# An antibody Fv against a bacterial NTF2 family protein

The target is a bacterial protein of the nuclear transport factor 2 (NTF2) family, or possibly one domain of it.

Target sequence: MPIDPLATWHQLLETRNVAGLDALLAPEAVFHSPVVHTPQVGRPVTKMYLAAAFAVFGNESFRYVRELRGPRDAVLEFELEIEGISVNGVDMIKWNDAGQITEFKVMLRPLKAVNLIHQKMGAMLQAGR

The binder is an antibody Fv with this starting sequence: VH: QVQLVQSGAEVKKPGASVKVSCKASGYTSDNYILEWVRQAPRQGLEWMGEILIAFDSIRLNQKFKDRVTMTRDTSTSTVYMELSSLRSEDTAVYYCARGDLPTHGNYWGQGTLVTVSS VL: DIVMTQTPLSLSVTPGQPASISCRSSQSVLRSDGKNALYWYLHKPGQPPQLLIYEASNRASGVPDRFSGSGSGTDFTLKISRVEAEDVGVYYCMQVGEVPLTFGGGTKVEIK

Computed backbone of the complex, before any changes:
């Protein structure tokens, strides 16, 4: 039975386990930022983005509020509050037959949330390289 | 292939400012770090700071914090570094360098000589 | 600031012979993800600096396999298995683990 990549993702997010991302991400993983147009190709940069996201989105208010799941993909809608600003977004995730994530795409609303997250992600990405 | 082309050499007096440009050409991404590094005569390399382009996120060497400004013009794929209150010890070759995340300085500009003399 | 100390300050090498350059950091540059934030550059006369090694041991694209990097934490080594005339220049290590990013003082390599 293949390991369920969504179950693994939920566990890593809850525990802020950055090291666990190496096993979850495929070598060819691609990250799609809600702000940056160019896809970020490869496990190293995808891990960098997800690690930054753990720090930026990791607070008590974070919750997934909807899940749509197919055989090799899912859409997970989330909500949280950061600095008094409501954040609503989706994680769009694809995985391969080995249960490794090949695509992680994030979309956000509203504009105030996009701007706030952009600022915080930039700081985290620069600090973590 | 990415190429970085810097503006030409400059001669400045103490107290003035200089603005050096670094233009990217070839295949370009909107998500990379551009760093500025200088080399004074008979000295080693010194990191001045960097900008994460897509995020307009800047980190500076504390040594230059009050004197260095970095800006970008995404429409021309150009980054600017402005160094103010120039002193004779700021005479150096100034390089821009680009790193695609998560790596650093993989492509370098040709260098810009800035000479500060009275 | 993390101080990067390179030794020797200069090397004069017979063509075809090996060369070894040491770089020591004043504090560990090993990141929590297990990667060393340590880069090696070559600054040839008349050219901008050129990346040779990233993350202590990975050769950059197009760099000949006679160049190799090793080490972890605070002690790092760049080796050239057989020095060629085109290898002349000043070699720098750089730490990228903590702002400000800092270079070693350089090691000049020349052919005798």

Binder residues carry H: or L: for the heavy or light chain, and target residues have no prefix. Numbering is sequential along each chain and follows no antibody scheme.

The site has two parts. One comprises loop residues V35, V36, T38 and Q40 and helical residues P44, V45, M48 and Y49. The other is a helical stretch from H118 to G128, followed by the terminal R129. At the start, CDR-H2 lies against this last helix, CDR-H1 meets Q40 and Y49, and CDR-H3 reaches P44, M48 and R129.

All structures and outcomes here come from computational predictions assessed at the interface, and none is measured. Each design is compared with its parent sequence, the best found up to that point.

## Design 1: H:I51L/H:L52F

The H:I51L/H:L52F design is predicted to bind much like the parent sequence. Either side chain at H:51 only grazes Q126. H:F52 keeps the leucine's contacts with G122 and Q126 and adds L125. Elsewhere, H:E35 gains a salt bridge to R129 and H:D30 loses its hydrogen bond to T38. These changes bring no clear advantage, and neither substitution is kept.

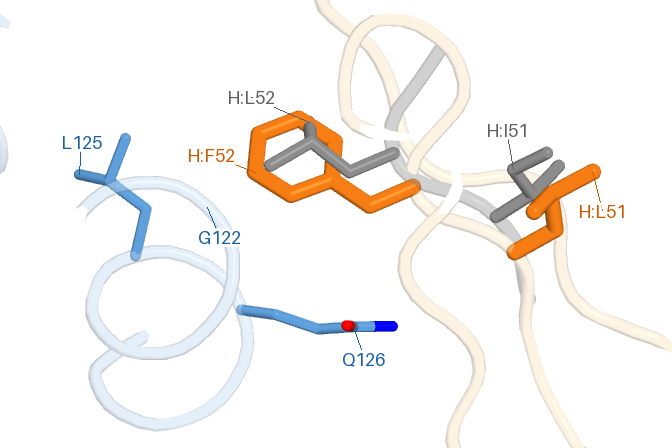
H:L52F and H:I51L beside G122, L125 and Q126, with old side chains gray, new ones orange and target residues blue. Dashes in these pictures mark polar contacts in a single prediction; some don't hold up in repeat predictions, and the text doesn't count them.

## Design 2: H:G105D/L:V96S

When H:G105D/L:V96S enters the binder, predicted affinity rises sharply. L:S96 rests against R129, which the valine only brushes, while neither glycine nor aspartate at H:105 makes a steady target contact. H:E35 gains a salt bridge to R129, H:I33 reaches Q126 and H:L52 reaches L125, although CDR-H1 gives up some contacts with V36, T38 and Q40.

A better grip on the target's final residues may explain the gain, but this design cannot apportion it between the substitutions. Both are carried forward.

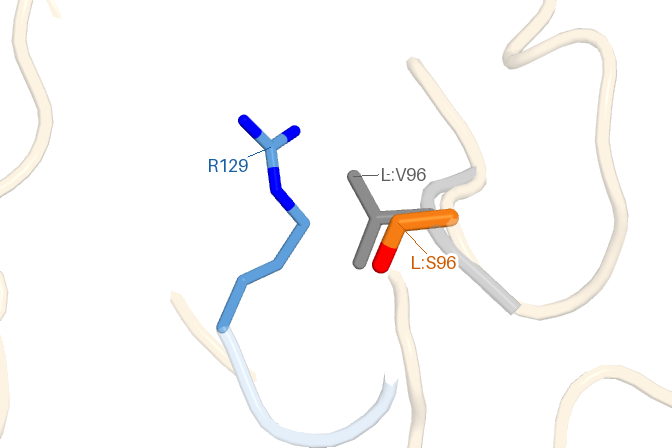
L:V96S beside R129, with the old binder superimposed on the new pose.

## Design 3: H:G99L

The H:G99L variant shows better predicted binding. The glycine in CDR-H3 makes no lasting target contact, whereas leucine lies against R129, plausibly offering a nonpolar surface to the arginine's long side chain. H:R59 also gains a hydrogen bond to the Q126 backbone, while H:H104 loses one to the R129 backbone. This design becomes the parent sequence.

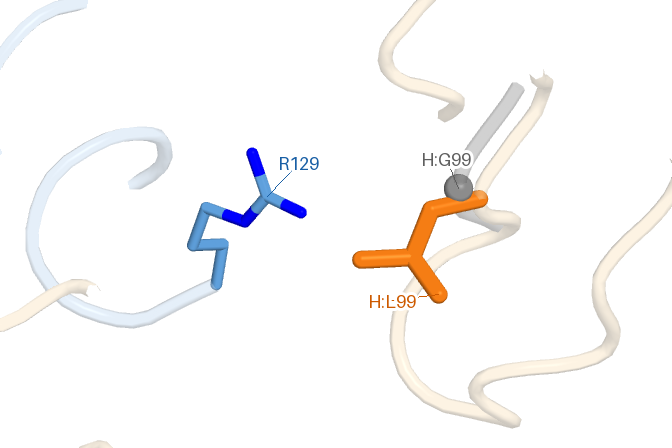
H:G99L beside target residue R129.

## Design 4: H:D30S/H:I33M

In silico, the affinity of H:D30S/H:I33M declines relative to the parent sequence. H:S30 trades a marginal contact with T38 for a hydrogen bond to Q40, and H:M33 adds Q126 to the isoleucine's contact with R129. These local gains do not explain the decline, though the loss of a hydrogen bond from L:Y39 to R129 may contribute. The pair is discarded.

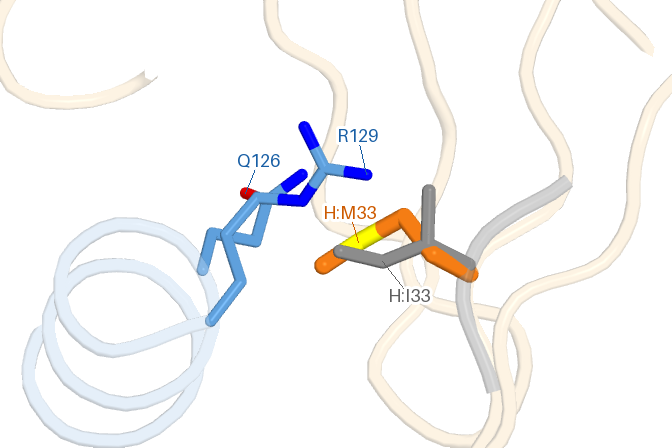
H:I33M beside Q126 and R129.

## Design 5: H:E35Y/H:F55T

Introducing H:E35Y/H:F55T decreases the computed affinity. Neutral H:Y35 cannot replace the glutamate's salt bridge and scarcely meets R129. H:F55 nestles among V36, Y49, H118, M121, G122 and L125, spanning both parts of the site, but threonine retains only the G122 contact and the hydrogen bond from its backbone to H118. Either the lost charge pair or the lost hydrophobic burial could be responsible, and the parent sequence stays.

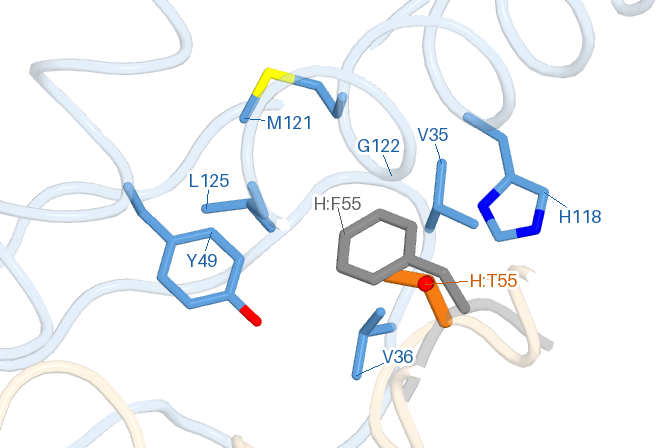
H:F55T among V35, V36, Y49, H118, M121, G122 and L125.

## Design 6: H:P102F

The H:P102F variant is expected to bind less tightly than the parent sequence. Proline sits against P44, V45 and M48, whereas the larger phenylalanine keeps only P44. H:H104, in the same loop, also loses its packing against R129. The compact proline ring probably fits this surface better and may help shape CDR-H3. Proline is retained.

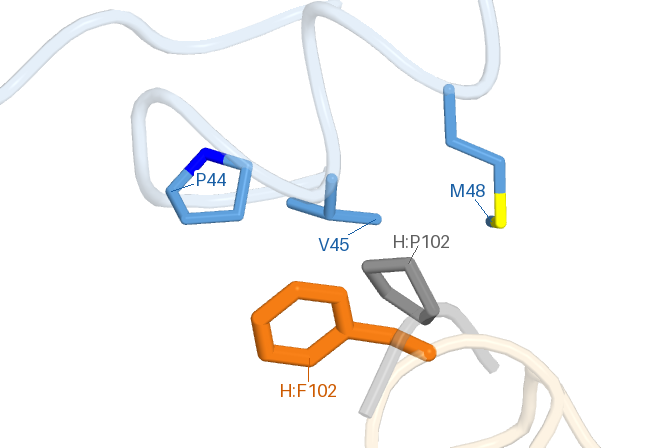
H:P102F beside P44, V45 and M48.

## Design 7: H:N31L/H:E50Q

The prediction for H:N31L/H:E50Q is probably looser binding than the parent sequence. H:L31 extends the asparagine's packing from M48 and Y49 to V45 and L125, but cannot make its hydrogen bonds to Q40 and Y49. H:Q50 still hydrogen-bonds to Q126, yet lacks the charge for a salt bridge to R129. Added nonpolar contact apparently fails to repay the polar losses, and neither substitution is kept.

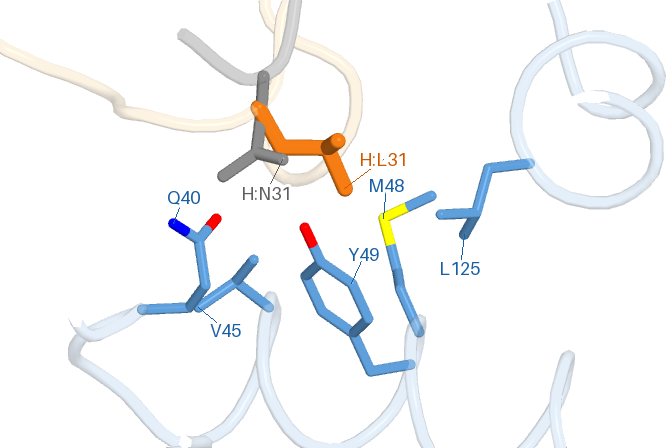
H:N31L with Q40, V45, M48, Y49 and L125.

## Design 8: L:S96V

When L:S96V restores the starting valine, predicted affinity holds. Both side chains rest against R129, and L:Y39 exchanges a hydrogen bond to that arginine for packing. The parent sequence keeps serine.

This reversion suggests that H:G105D supplies much of the gain in design 2, perhaps by influencing the conformation of CDR-H3. The inference is tentative, because H:L99 is now present and could mask a benefit of serine.

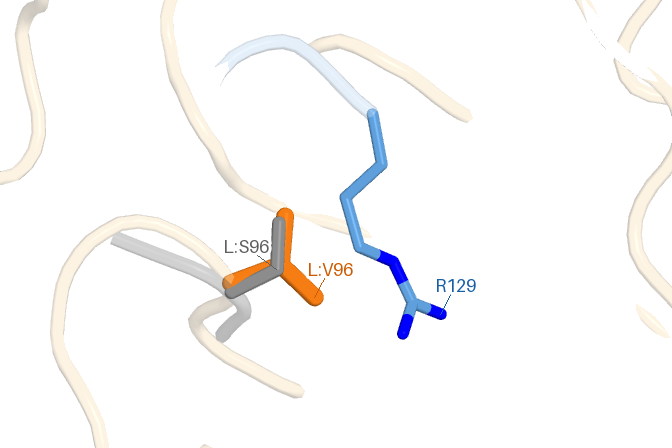
L:S96V beside target residue R129.

## Design 9: H:E50Y

The H:E50Y variant shows much poorer predicted binding. Glutamate serves two neighboring partners, with a hydrogen bond to Q126 and a salt bridge to R129, while tyrosine merely leans on Q126. H:S57 also loses a hydrogen bond to Q126, and the bond from H:R59 shifts from that residue's backbone to its side chain. The bulky, neutral ring seems to disturb a whole polar network. Glutamate stays.

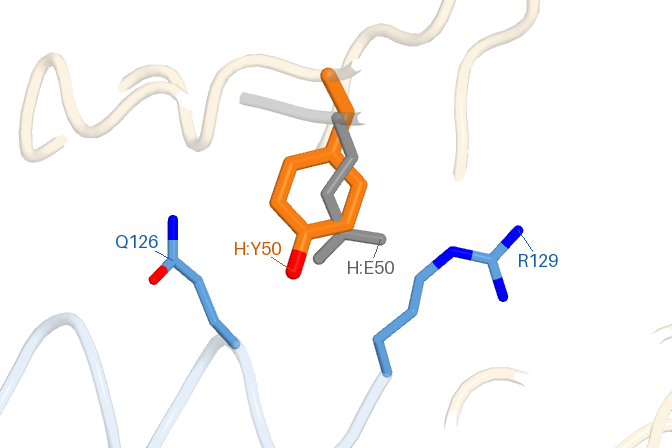
H:E50Y beside Q126 and R129.

## Design 10: H:F55W/H:R59E

In silico, the affinity of H:F55W/H:R59E falls below that of the parent sequence. Tryptophan keeps the phenylalanine's contacts, reaches S33 and V35, and adds a hydrogen bond to the H118 backbone, although H:N31 loses its packing against M48 and Y49. H:E59 removes a positive charge near R129 but gives up the arginine's packing against Q126 and its bond to that backbone.

Losing this hold on Q126 may outweigh any relief of repulsion, or the larger ring may crowd its neighbors. The pair is dropped.

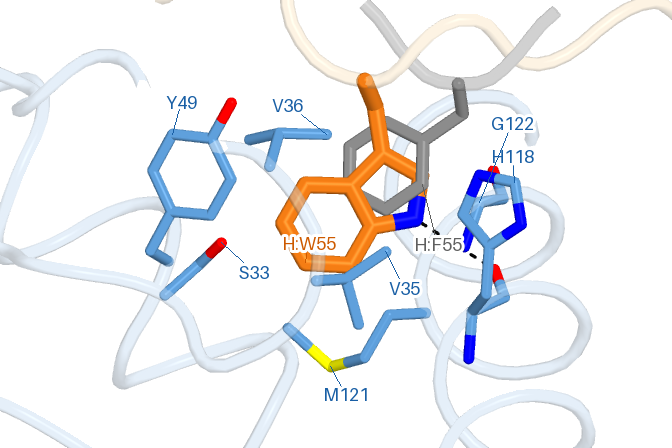
H:F55W among S33, V35, V36, Y49, H118, M121 and G122.

## Design 11: L:V29L/L:S96V

Modelled binding for L:V29L/L:S96V is probably indistinguishable from that of the parent sequence. Neither valine nor leucine at L:29 engages the target steadily. L:V96 lies against R129 as serine does, and L:Y39 again trades a hydrogen bond for packing. The conservative change in CDR-L1 appears tolerated, but the parent sequence is unchanged.

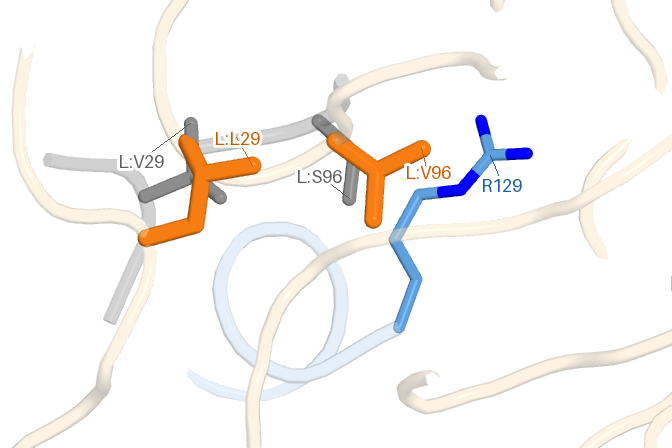
L:S96V and L:V29L, shown with R129.

## Design 12: L:S96V/L:G97I

The L:S96V/L:G97I variant is expected to bind about as well as the parent sequence. L:V96 preserves the R129 contact, and L:I97, despite its added bulk, finds no more of a steady target partner than glycine does. Hydrophobic surface that does not meet the target presumably has little to offer. Neither substitution is adopted.

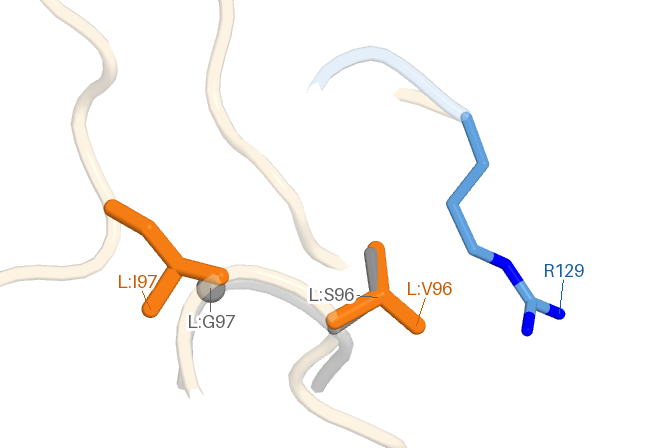
L:S96V and L:G97I, shown with R129.

## Design 13: H:I33V/H:R59H

Introducing H:I33V/H:R59H greatly decreases predicted affinity. Valine, one carbon smaller than isoleucine, no longer reaches R129. Histidine still rests on Q126 but lacks the longer arginine's hydrogen bond to its backbone, and L:Y39 loses a bond to R129. Both substitutions shorten side chains that hold the target's final residues, so either may contribute. Both are rejected.

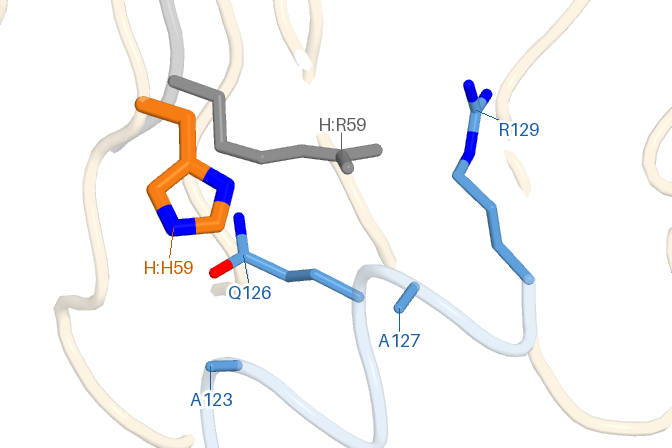
H:R59H with A123, Q126, A127 and R129.

## Design 14: H:R59P/L:R31N

The H:R59P/L:R31N variant is expected to bind far less tightly than the parent sequence. H:P59 touches Q126 but cannot donate a hydrogen bond to its backbone. L:R31 lies against G128 and bonds to the backbones of G128 and R129, whereas asparagine only skims A127 and G128.

A new bond from L:S96 to the A127 backbone apparently does not compensate. The costs of removing the two arginines cannot be separated here, and both are retained.

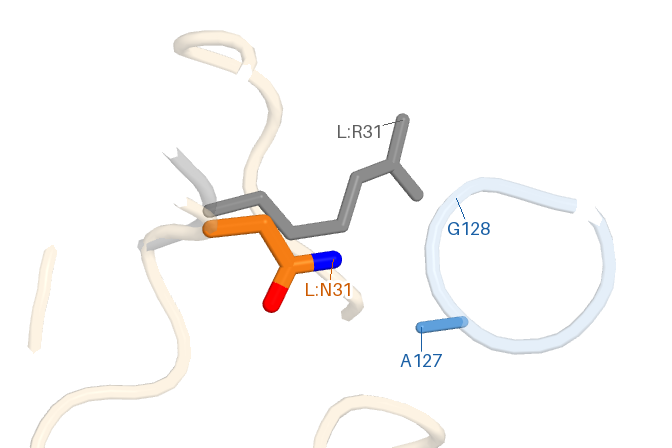
L:R31N beside A127 and G128, with the old binder superimposed on the new pose.

## Design 15: H:N31Y

The H:N31Y variant shows poorer modelled binding. Tyrosine lies against V36, Q40 and Y49 but forms neither of the asparagine's hydrogen bonds to Q40 and Y49. Leucine forfeits the same bonds in design 7, and this single substitution strengthens the inference that the small amide suits the position better than a larger packing surface does. Asparagine stays.

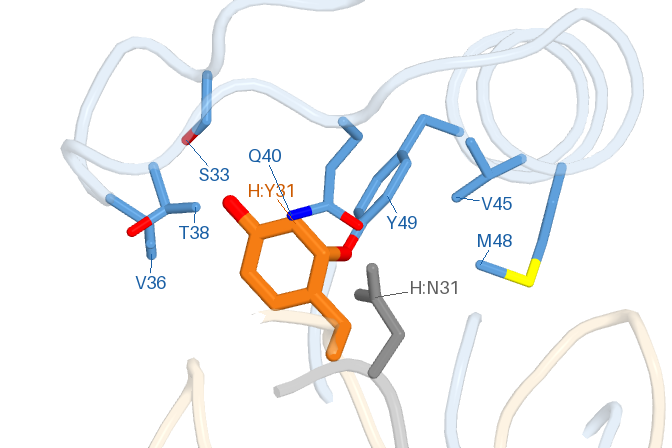
H:N31Y among S33, V36, T38, Q40, V45, M48 and Y49.

## Design 16: L:S96R

In silico, the affinity of L:S96R drops far below that of the parent sequence. The new arginine loses the serine's contact with R129 and only brushes A127, while the salt bridge from H:E35 to R129 disappears. Since serine and valine are both tolerated, the likely cause is excess bulk, a positive charge beside R129, or both. The substitution is not kept.

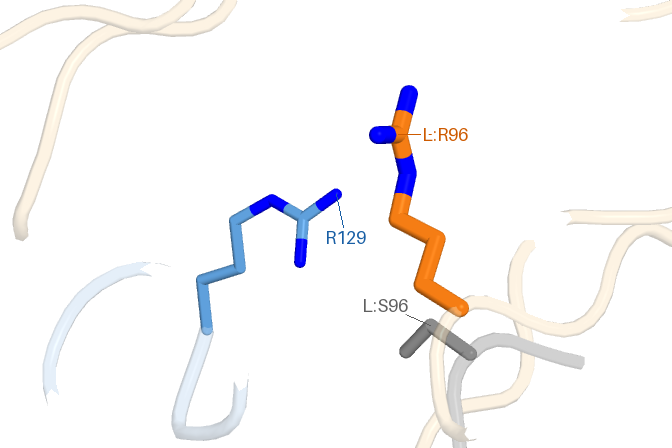
L:S96R beside target residue R129.

## The final design

The best sequence overall is design 3, which carries H:G99L/H:G105D/L:V96S. It is predicted to bind far better than the starting Fv, and its interface is modelled with confidence.

Final sequence: VH: QVQLVQSGAEVKKPGASVKVSCKASGYTSDNYILEWVRQAPRQGLEWMGEILIAFDSIRLNQKFKDRVTMTRDTSTSTVYMELSSLRSEDTAVYYCARLDLPTHDNYWGQGTLVTVSS VL: DIVMTQTPLSLSVTPGQPASISCRSSQSVLRSDGKNALYWYLHKPGQPPQLLIYEASNRASGVPDRFSGSGSGTDFTLKISRVEAEDVGVYYCMQSGEVPLTFGGGTKVEIK

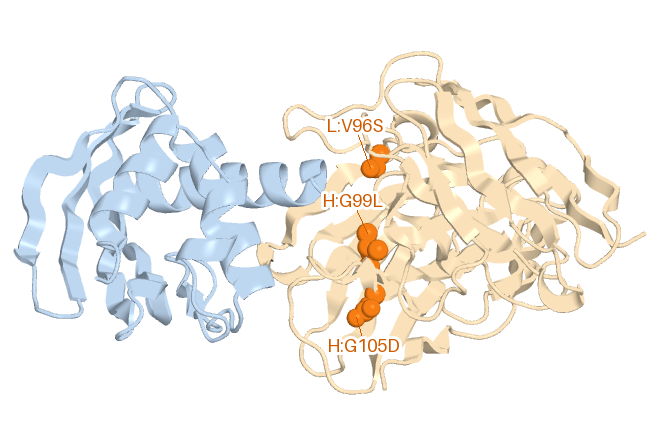
The final complex, with the target pale blue, the binder pale orange and the side chains that differ from the start as orange spheres.

## What this target wants from a binder

The predictions favor an acidic, closely packed setting for R129. Glutamates at H:35 and H:50 pair with its charge, while H:I33 and H:L99 supply nonpolar contact. L:96 suits a small, neutral residue such as serine or valine. Aspartate at H:105 appears helpful, although no direct contact explains why.

Nearby, they favor hydrogen bonds to Q126 from H:E50 and H:S57, and long donors for the target's backbone in H:R59 and L:R31. Across the rest of the site they favor an aromatic H:F55 between V36 and the last helix, a small amide at H:31 for Q40 and Y49, and a compact H:P102 against P44, V45 and M48. The evidence for H:I33, H:E35, H:F55 and both arginines comes from paired substitutions and is less certain.

The predictions disfavor removing the charge partners of R129, placing a large cation at L:96, shortening the side chains that reach the target's final residues, and trading well-placed hydrogen bonds for hydrophobic bulk.